# Editing a Nanobody Against a DUF7674 Domain: A Worked Example

The target is a DUF7674 domain-containing protein from the PVC group of bacteria, and the binder is a nanobody of 118 residues. Every structure, contact and binding outcome described here was computed; none was measured in a laboratory.

Target sequence: MSAWRREALKRLPECKRTIEEVDNPMALWTELLGKCEEAYTTSKEDMIRRFYEFAWWCWKSQSDDVRTAVACAFYEHLPRNPKMRRDLPRRFGRETFEELREVFCYLLSLQEAAEFDREYLEAEREFVRRTWRRAD

Starting nanobody sequence: QVQLQESGGGLVQAGGSLRLSCAASGTTEFIYAMGWYRQAPGKEREFVATILSGGGTDYADSVKGRFTISRDNAKNTVYLQMNSLKPEDTAVYYCAVQLMLSGGTLYWGQGTQVTVSS

Modelled complex:
Amino acid sequence: MSAWRREALKRLPECKRTIEEVDNPMALWTELLGKCEEAYTTSKEDMIRRFYEFAWWCWKSQSDDVRTAVACAFYEHLPRNPKMRRDLPRRFGRETFEELREVFCYLLSLQEAAEFDREYLEAEREFVRRTWRRAD
Amino acid sequence: QVQLQESGGGLVQAGGSLRLSCAASGTTEFIYAMGWYRQAPGKEREFVATILSGGGTDYADSVKGRFTISRDNAKNTVYLQMNSLKPEDTAVYYCAVQLMLSGGTLYWGQGTQVTVSS
């Protein structure tokens, strides 16, 4: 069993059938994007968190095909989903966002990338302000 | 674990000025925000000012126009310039930093006393 299949089964047991049926990492992430979008629609917070944790594991993989799959079939598509897009600042640390920025923006025009950057920072600022004013 | 070292507190006459500093060390994590709270004797801790990594600031109404927050990201240090000080500004001033966007957790300094005499 491939390392990526073993890790996917460990982290995302709810997706067992899908994980077992796909032949490669690209096919996996094509299916998992849809499952993650569904988890947002049904507000399954723990499952959403595990999708992002597994995506990061794939991105740090030494396997080019695993890394290319998560970039092309998952990360590149996140800016197009408005609900997921607004949620990104709390799913990544700032360093992780900076590392993935080029991937997030790969399919975007220059204007769309500028808008994405602005919206990301606006959402981040809102999370920060909520924390400081609530602590008072 | 992040550690915060505050300095610059003391005794000052009303109308005077003080500059507080707080250096963060012991972390390689990104610091989203740095800022200050204060607590006067017998009162609850209250928000004073915050500054984001990008330079955006927020102030409590009671200090707007008199206090200025600034940040040196290279030194992980936040400053609070306090001008036109009043006796009601007397408090222990606490530095705080935010390293995570979820959970609402702030990391706190030990506090520095500011006393404004009339």

Residues are numbered sequentially along each chain, so nanobody positions do not follow antibody numbering schemes.

The modelled site on the target is rich in arginine and tryptophan, with some acidic residues among them. At its center for this nanobody was the target's W132. The binder's A33 (CDR1), T50 (CDR2), A96, Q98 and L106 (CDR3), and the framework residues Y37 and F47 all lay against it. Beside it, the binder's D58 in CDR2 formed salt bridges with the target's R129 and R133. At another part of the site, the binder's F30 and Y32 in CDR1 met the target's R94, Y32 also touched E124, and L101 in CDR3 rested on P89, E124 and F127.

Each round changed one or two binder residues in the parent sequence, meaning the best design so far. An edited design replaced the parent only if it was predicted to bind better.

## 1. Y32D and G104Y

The first round combined Y32D in CDR1 with G104Y in CDR3. The double variant scored far below the parent sequence, which was kept. In the parent, the side chain of Y32 hydrogen-bonded to the backbone of the target's R94 and packed against E124, while G104 made only slight contact with T131. With both edits in place, the model could not settle on a reliable binding pose. One likely factor is charge, since aspartate would put a negative group near the acidic E124. The two edits were not separated, so the share of each is unknown.

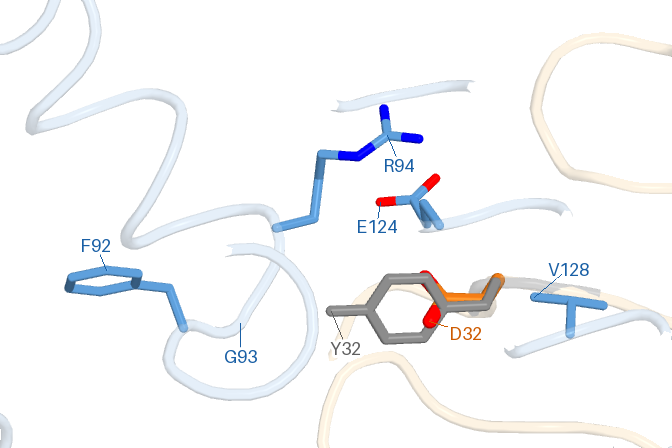
Y32D laid onto the earlier design's pose, near target residues F92, G93, R94, E124 and V128; the old side chain is gray, the new one orange and the target's residues blue. Throughout, dashed lines are the polar contacts of just the one model drawn; the text goes by what most predictions agree on, which may be fewer bonds.

## 2. A33G

Here a single CDR1 edit, A33G, removed one methyl group. It is expected to reduce affinity greatly, and the parent sequence stayed as it was. A33 had packed against the target's W132, and the glycine variant gave no dependable pose. Because this edit was made alone, the predicted loss belongs to it. Glycine has no side chain to offer the tryptophan, which may be why so small a change cost so much.

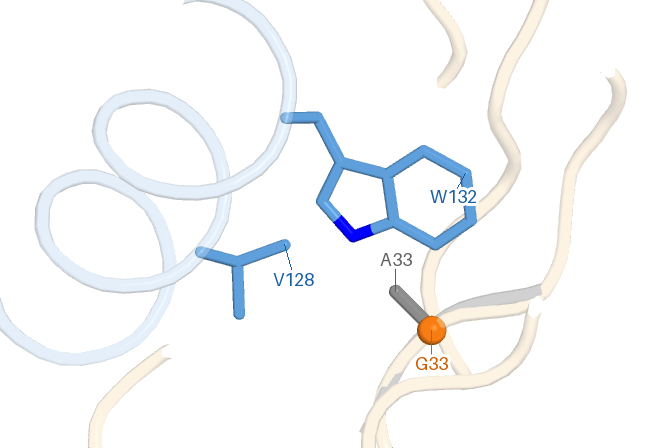
A33G laid onto the earlier design's pose, with target residues V128 and W132.

## 3. F30L and L101F

This round paired F30L in CDR1 with L101F in CDR3, so that one position lost an aromatic ring and the other gained one. The pair scored above the parent sequence and became the new parent.

The binding pose shifted. L30 now packed against the target's W56 instead of R94. F101 left the old surface of P89, E124 and F127 for a new one made by Y52, E53, W56, R91 and F92, and its backbone hydrogen-bonded with R91. Y32 exchanged its contact with E124 for packing on F92 and a hydrogen bond to the backbone of P89. There were costs too: the binder's E29 came close to the target's E53, a like charge, and Q98 lost its hydrogen bond to T131. The gain probably owes something to the phenylalanine ring sitting among aromatic neighbors, but the edits came together and the whole pose moved, so neither can be credited alone.

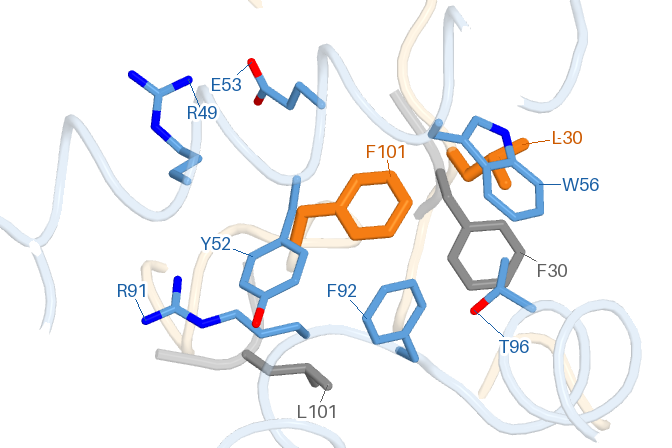
L101F and F30L, with the old binder laid onto the new pose, near target residues R49, Y52, E53, W56, R91, F92 and T96.

## 4. A33T

Position 33 was edited again, this time to a larger and more polar residue, in A33T. The variant fell far below the parent sequence, which was retained. The parent's alanine still packed against W132 of the target; with threonine, no trustworthy pose emerged. Threonine is bulkier than alanine and carries a hydroxyl, and either feature may suit the space beside the tryptophan poorly.

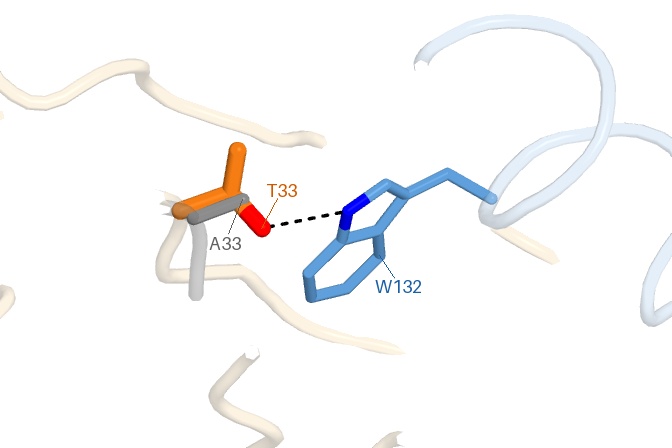
A33T, with target residue W132.

## 5. M100Y and F101I

Two neighbors in CDR3 changed together: M100Y and F101I. Predicted binding was much worse, and the parent sequence carried forward. In the parent, M100 packed on the target's F92, G93 and T96, while F101 filled the surface around Y52, W56 and F92 and hydrogen-bonded with R91 through its backbone. The variant's pose could not be modelled with confidence. Isoleucine lacks the ring that F101 had placed among those aromatic residues, a plausible part of the loss, although M100Y may have contributed as well.

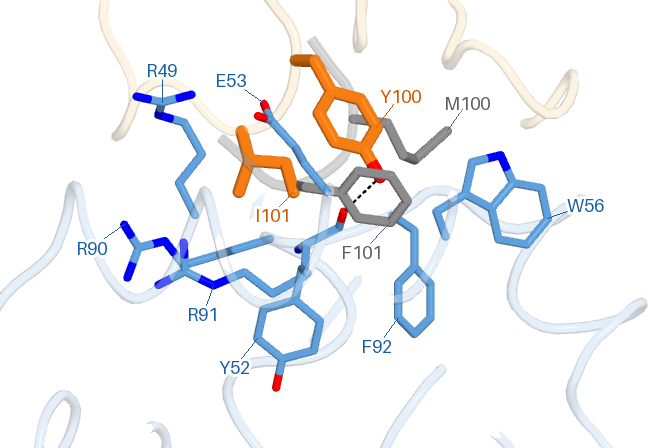
F101I and M100Y, with target residues R49, Y52, E53, W56, R90, R91 and F92.

## 6. M100L

Position 100 was then edited on its own, with M100L exchanging one hydrophobic side chain for another. This variant scored above the parent sequence and took its place.

L100 kept the packing on F92 and T96 of the target but gave up the contact with G93. Other changes appeared nearby: Y32 now hydrogen-bonded to the side chain of E124 rather than to the backbone of P89, L30 no longer packed on W56, and the binder's E29 was no longer crowded against the target's E53. Easing that like-charge contact may have helped. The new leucine's own contacts do not explain the improvement, since it touched slightly less than methionine had.

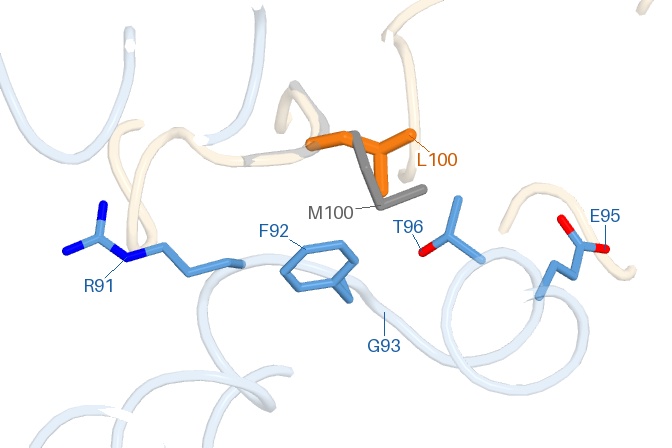
M100L, with target residues R91, F92, G93, E95 and T96.

## 7. L30Q and L52T

Two leucines were made polar, L30Q in CDR1 and L52T in CDR2. The result was expected to bind far more weakly than the parent sequence, which remained in place. Neither leucine had been doing much in the parent: L30 made marginal contact with the target's E53, and L52 with V128. The edited design had no reliable pose. Loss of hydrophobic character is a possible cause, but such slight contacts do not account for so large a drop, and the two edits cannot be told apart.

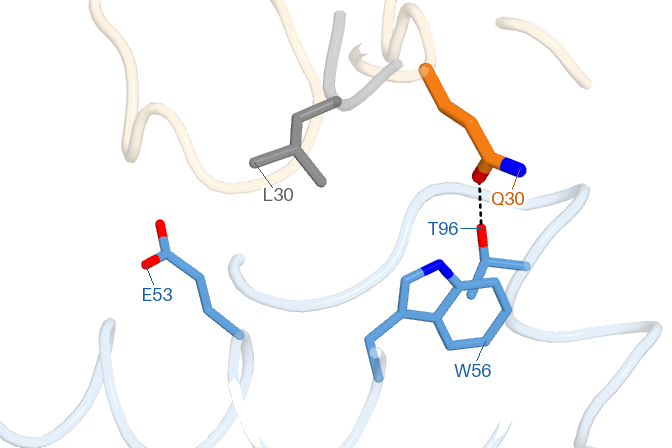
L30Q, with target residues E53, W56 and T96.

## 8. S53R and G104L

This round placed larger side chains at two positions, S53R in CDR2 and G104L in CDR3. The combination scored far below the parent sequence, and neither edit was kept. S53 had hydrogen-bonded to the target's E95, and G104 had lightly touched R90 and T131. No well-supported pose was found for the variant. Arginine's positive charge should, if anything, suit E95, so the added bulk at one or both positions is the likelier problem.

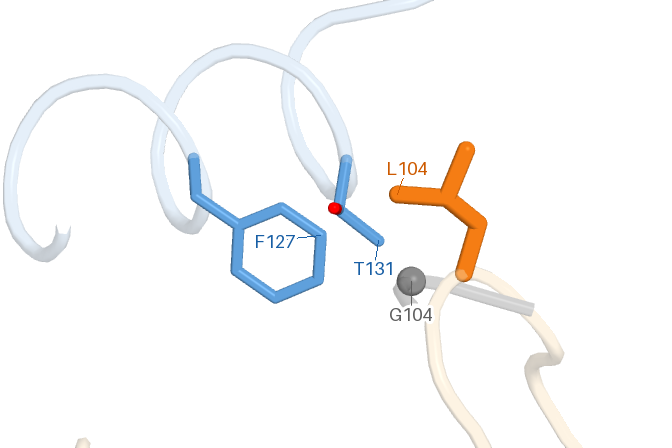
G104L, with target residues F127 and T131.

## 9. A33G and F101L

A33G returned, now on the newer parent sequence and together with F101L, which restored the starting residue at position 101. The pair was predicted to bind much less well, so the parent was unchanged. A33 had packed on W132 of the target, and F101 on Y52, E53, W56, R91 and F92. Both contacts became uncertain because the variant's pose was unreliable. A33G had already been very costly alone on the earlier parent, and may be enough to explain this result, which leaves the effect of F101L unresolved.

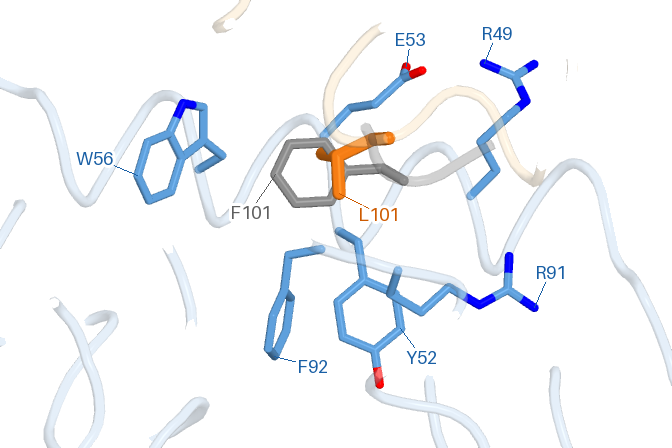
F101L, with target residues R49, Y52, E53, W56, R91 and F92.

## 10. A33F and G104H

Position 33 received a large aromatic residue, A33F, alongside G104H in CDR3. The design dropped far below the parent sequence and was set aside. Phenylalanine might seem a natural partner for the target's W132, yet the model gave no convincing pose. The space that alanine occupied against W132 may be too small for a ring. G104H, which put a bulky side chain where glycine had only brushed R90 and T131, could share the blame.

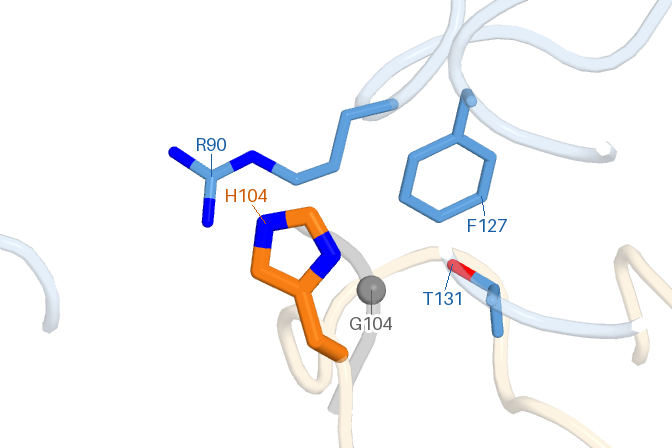
G104H, with target residues R90, F127 and T131.

## 11. S102Q

In CDR3, S102Q lengthened a small polar side chain. This single edit is expected to reduce affinity sharply, and the parent sequence was kept. S102 made just marginal contact with the target's R49 and R91, and the glutamine variant produced no dependable pose. Both residues are polar and uncharged, which makes the extra size the more likely difficulty. The modest contacts of the serine do not themselves explain the scale of the loss.

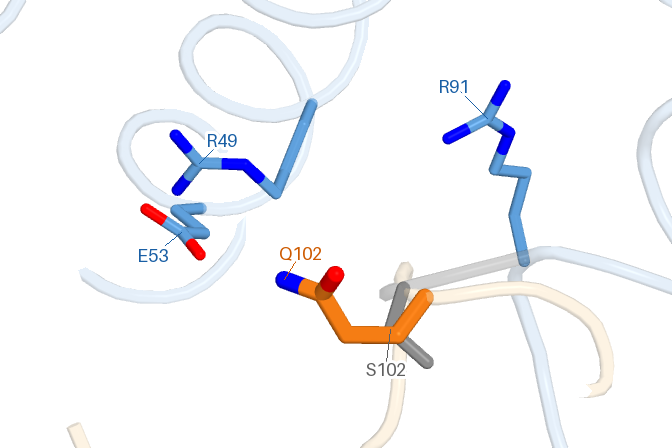
S102Q, with target residues R49, E53 and R91.

## 12. D58W

The acidic residue of CDR2 was replaced by a large aromatic one in D58W. It scored far below the parent sequence and was not carried forward. D58 had formed a salt bridge with the target's R133. This time the contacts could be modelled: W58 packed on R125, V128 and R129, but the salt bridge was gone, and so was the nearby hydrogen bond between the binder's S53 and the target's E95. The new packing apparently did not repay the loss of a negative charge among arginines.

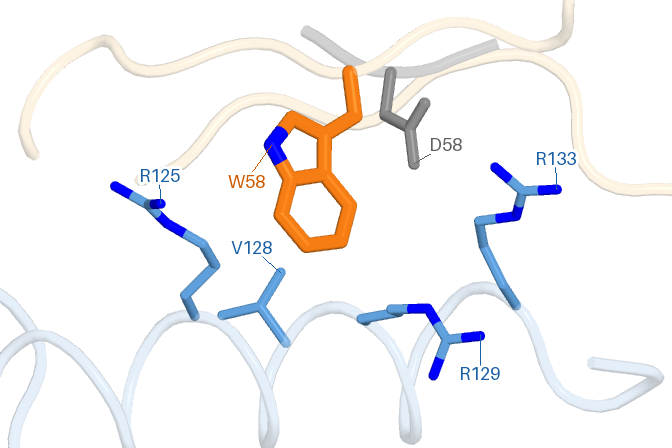
D58W, with target residues R125, V128, R129 and R133.

## 13. Y32F and L100F

Y32F in CDR1 removed a hydroxyl group, and L100F in CDR3 added a ring. Together they scored far below the parent sequence, which stood. F32 still packed on the target's G93 and V128, and F100 still packed on F92 and T96. What disappeared was the hydrogen bond from Y32 to E124, which phenylalanine cannot make. That loss is a reasonable partial explanation, though it seems small beside the size of the drop, and the effect of L100F was not isolated.

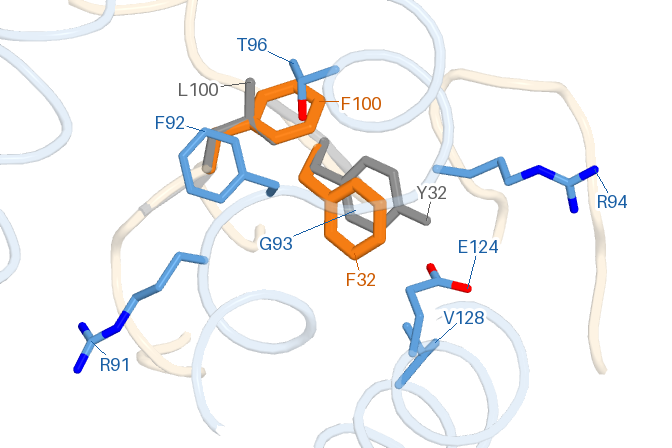
Y32F and L100F, with target residues R91, F92, G93, R94, T96, E124 and V128.

## 14. T50H and G103Q

The edits here were T50H in CDR2 and G103Q in CDR3. Predicted binding fell far below that of the parent sequence, and both edits were dropped. T50 had packed on the target's W132, while the backbone of G103 had hydrogen-bonded to R90. The variant left no pose to rely on. Both replacements are larger than the residues they displaced, and crowding at either point might have disturbed the fit; the pair does not show which mattered.

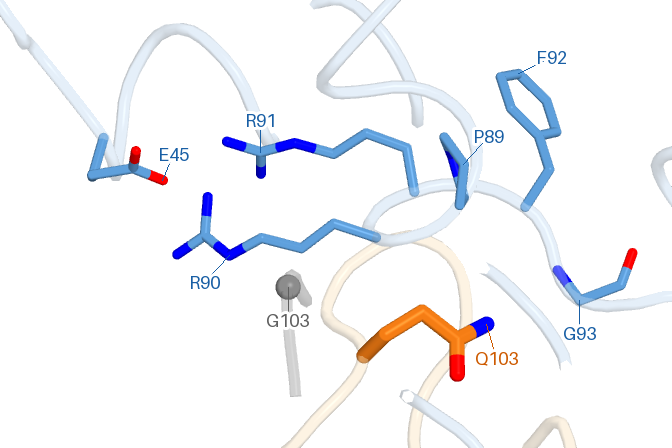
G103Q, with target residues E45, P89, R90, R91, F92 and G93.

## 15. L100I and F101W

Both edits fell in CDR3: L100I, a change of shape at nearly constant size, and F101W, a move to a larger aromatic. The design scored far below the parent sequence and did not replace it. L100 had packed on F92 and T96 of the target, and F101 on Y52, E53, W56, R91 and F92. No firm pose was predicted for the variant. Tryptophan keeps the aromatic character but may be too large for the space that phenylalanine filled, while L100I remains a possible contributor.

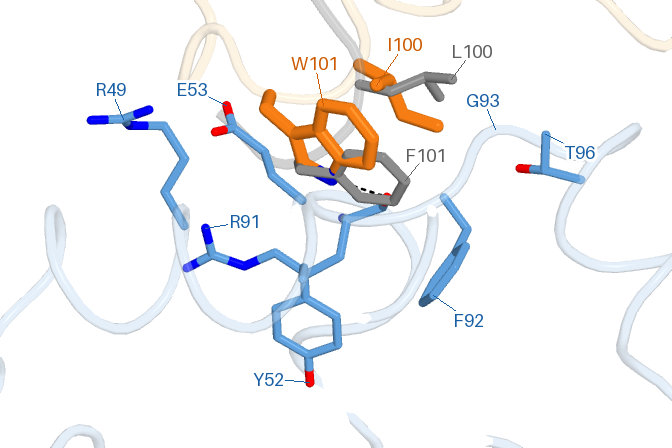
F101W and L100I, with target residues R49, Y52, E53, R91, F92, G93 and T96.

## The final design

The best design overall was the parent left by round 6, which carries F30L, M100L and L101F. It is predicted to bind far better than the starting nanobody, and its modelled interface is held with moderate confidence.

Final nanobody sequence: QVQLQESGGGLVQAGGSLRLSCAASGTTELIYAMGWYRQAPGKEREFVATILSGGGTDYADSVKGRFTISRDNAKNTVYLQMNSLKPEDTAVYYCAVQLLFSGGTLYWGQGTQVTVSS

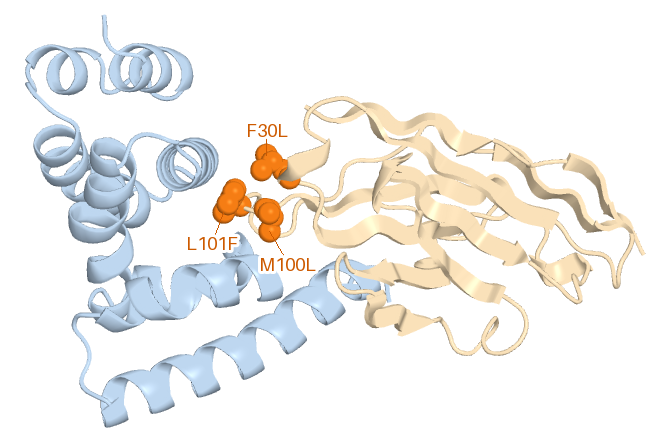
The whole final complex, with the target pale blue, the binder pale orange and the side chains that differ from the start shown as orange spheres.

## What this target wants from a binder

The predictions favor a binder that meets the target's W132 with small and well-fitted residues. Position 33 gives the clearest lesson: alanine was preferred, with glycine and threonine each far worse alone, and phenylalanine far worse in a pair. T50 also packs on W132, and its one replacement, histidine, failed in a pair. Y37, F47, A96, Q98 and L106 complete this contact, but they were never edited, so their importance is inferred from the model alone.

The second favored feature is a hydrophobic pair in CDR3. At position 101, phenylalanine suits the surface formed by Y52, W56 and F92, while isoleucine, leucine and tryptophan all appeared in losing pairs. At position 100, leucine improved on methionine in a clean comparison; tyrosine, phenylalanine and isoleucine did poorly, though always with a second edit.

Charge and polarity matter around these contacts. An acidic residue at position 58 suits the target's arginines, and tryptophan there was clearly disfavored. At position 32, tyrosine can hydrogen-bond to E124; aspartate and phenylalanine both lost, each in company. S53 is best left small on present evidence, though its one test was also paired.

Finally, the predictions advise against bulk in the CDR3 stretch from 102 to 104. S102Q failed alone, while larger residues at 103 and 104 failed only in pairs. Positions 30 and 52 seem to favor leucine over polar residues, but that rests on one double edit and on contacts too slight to explain it.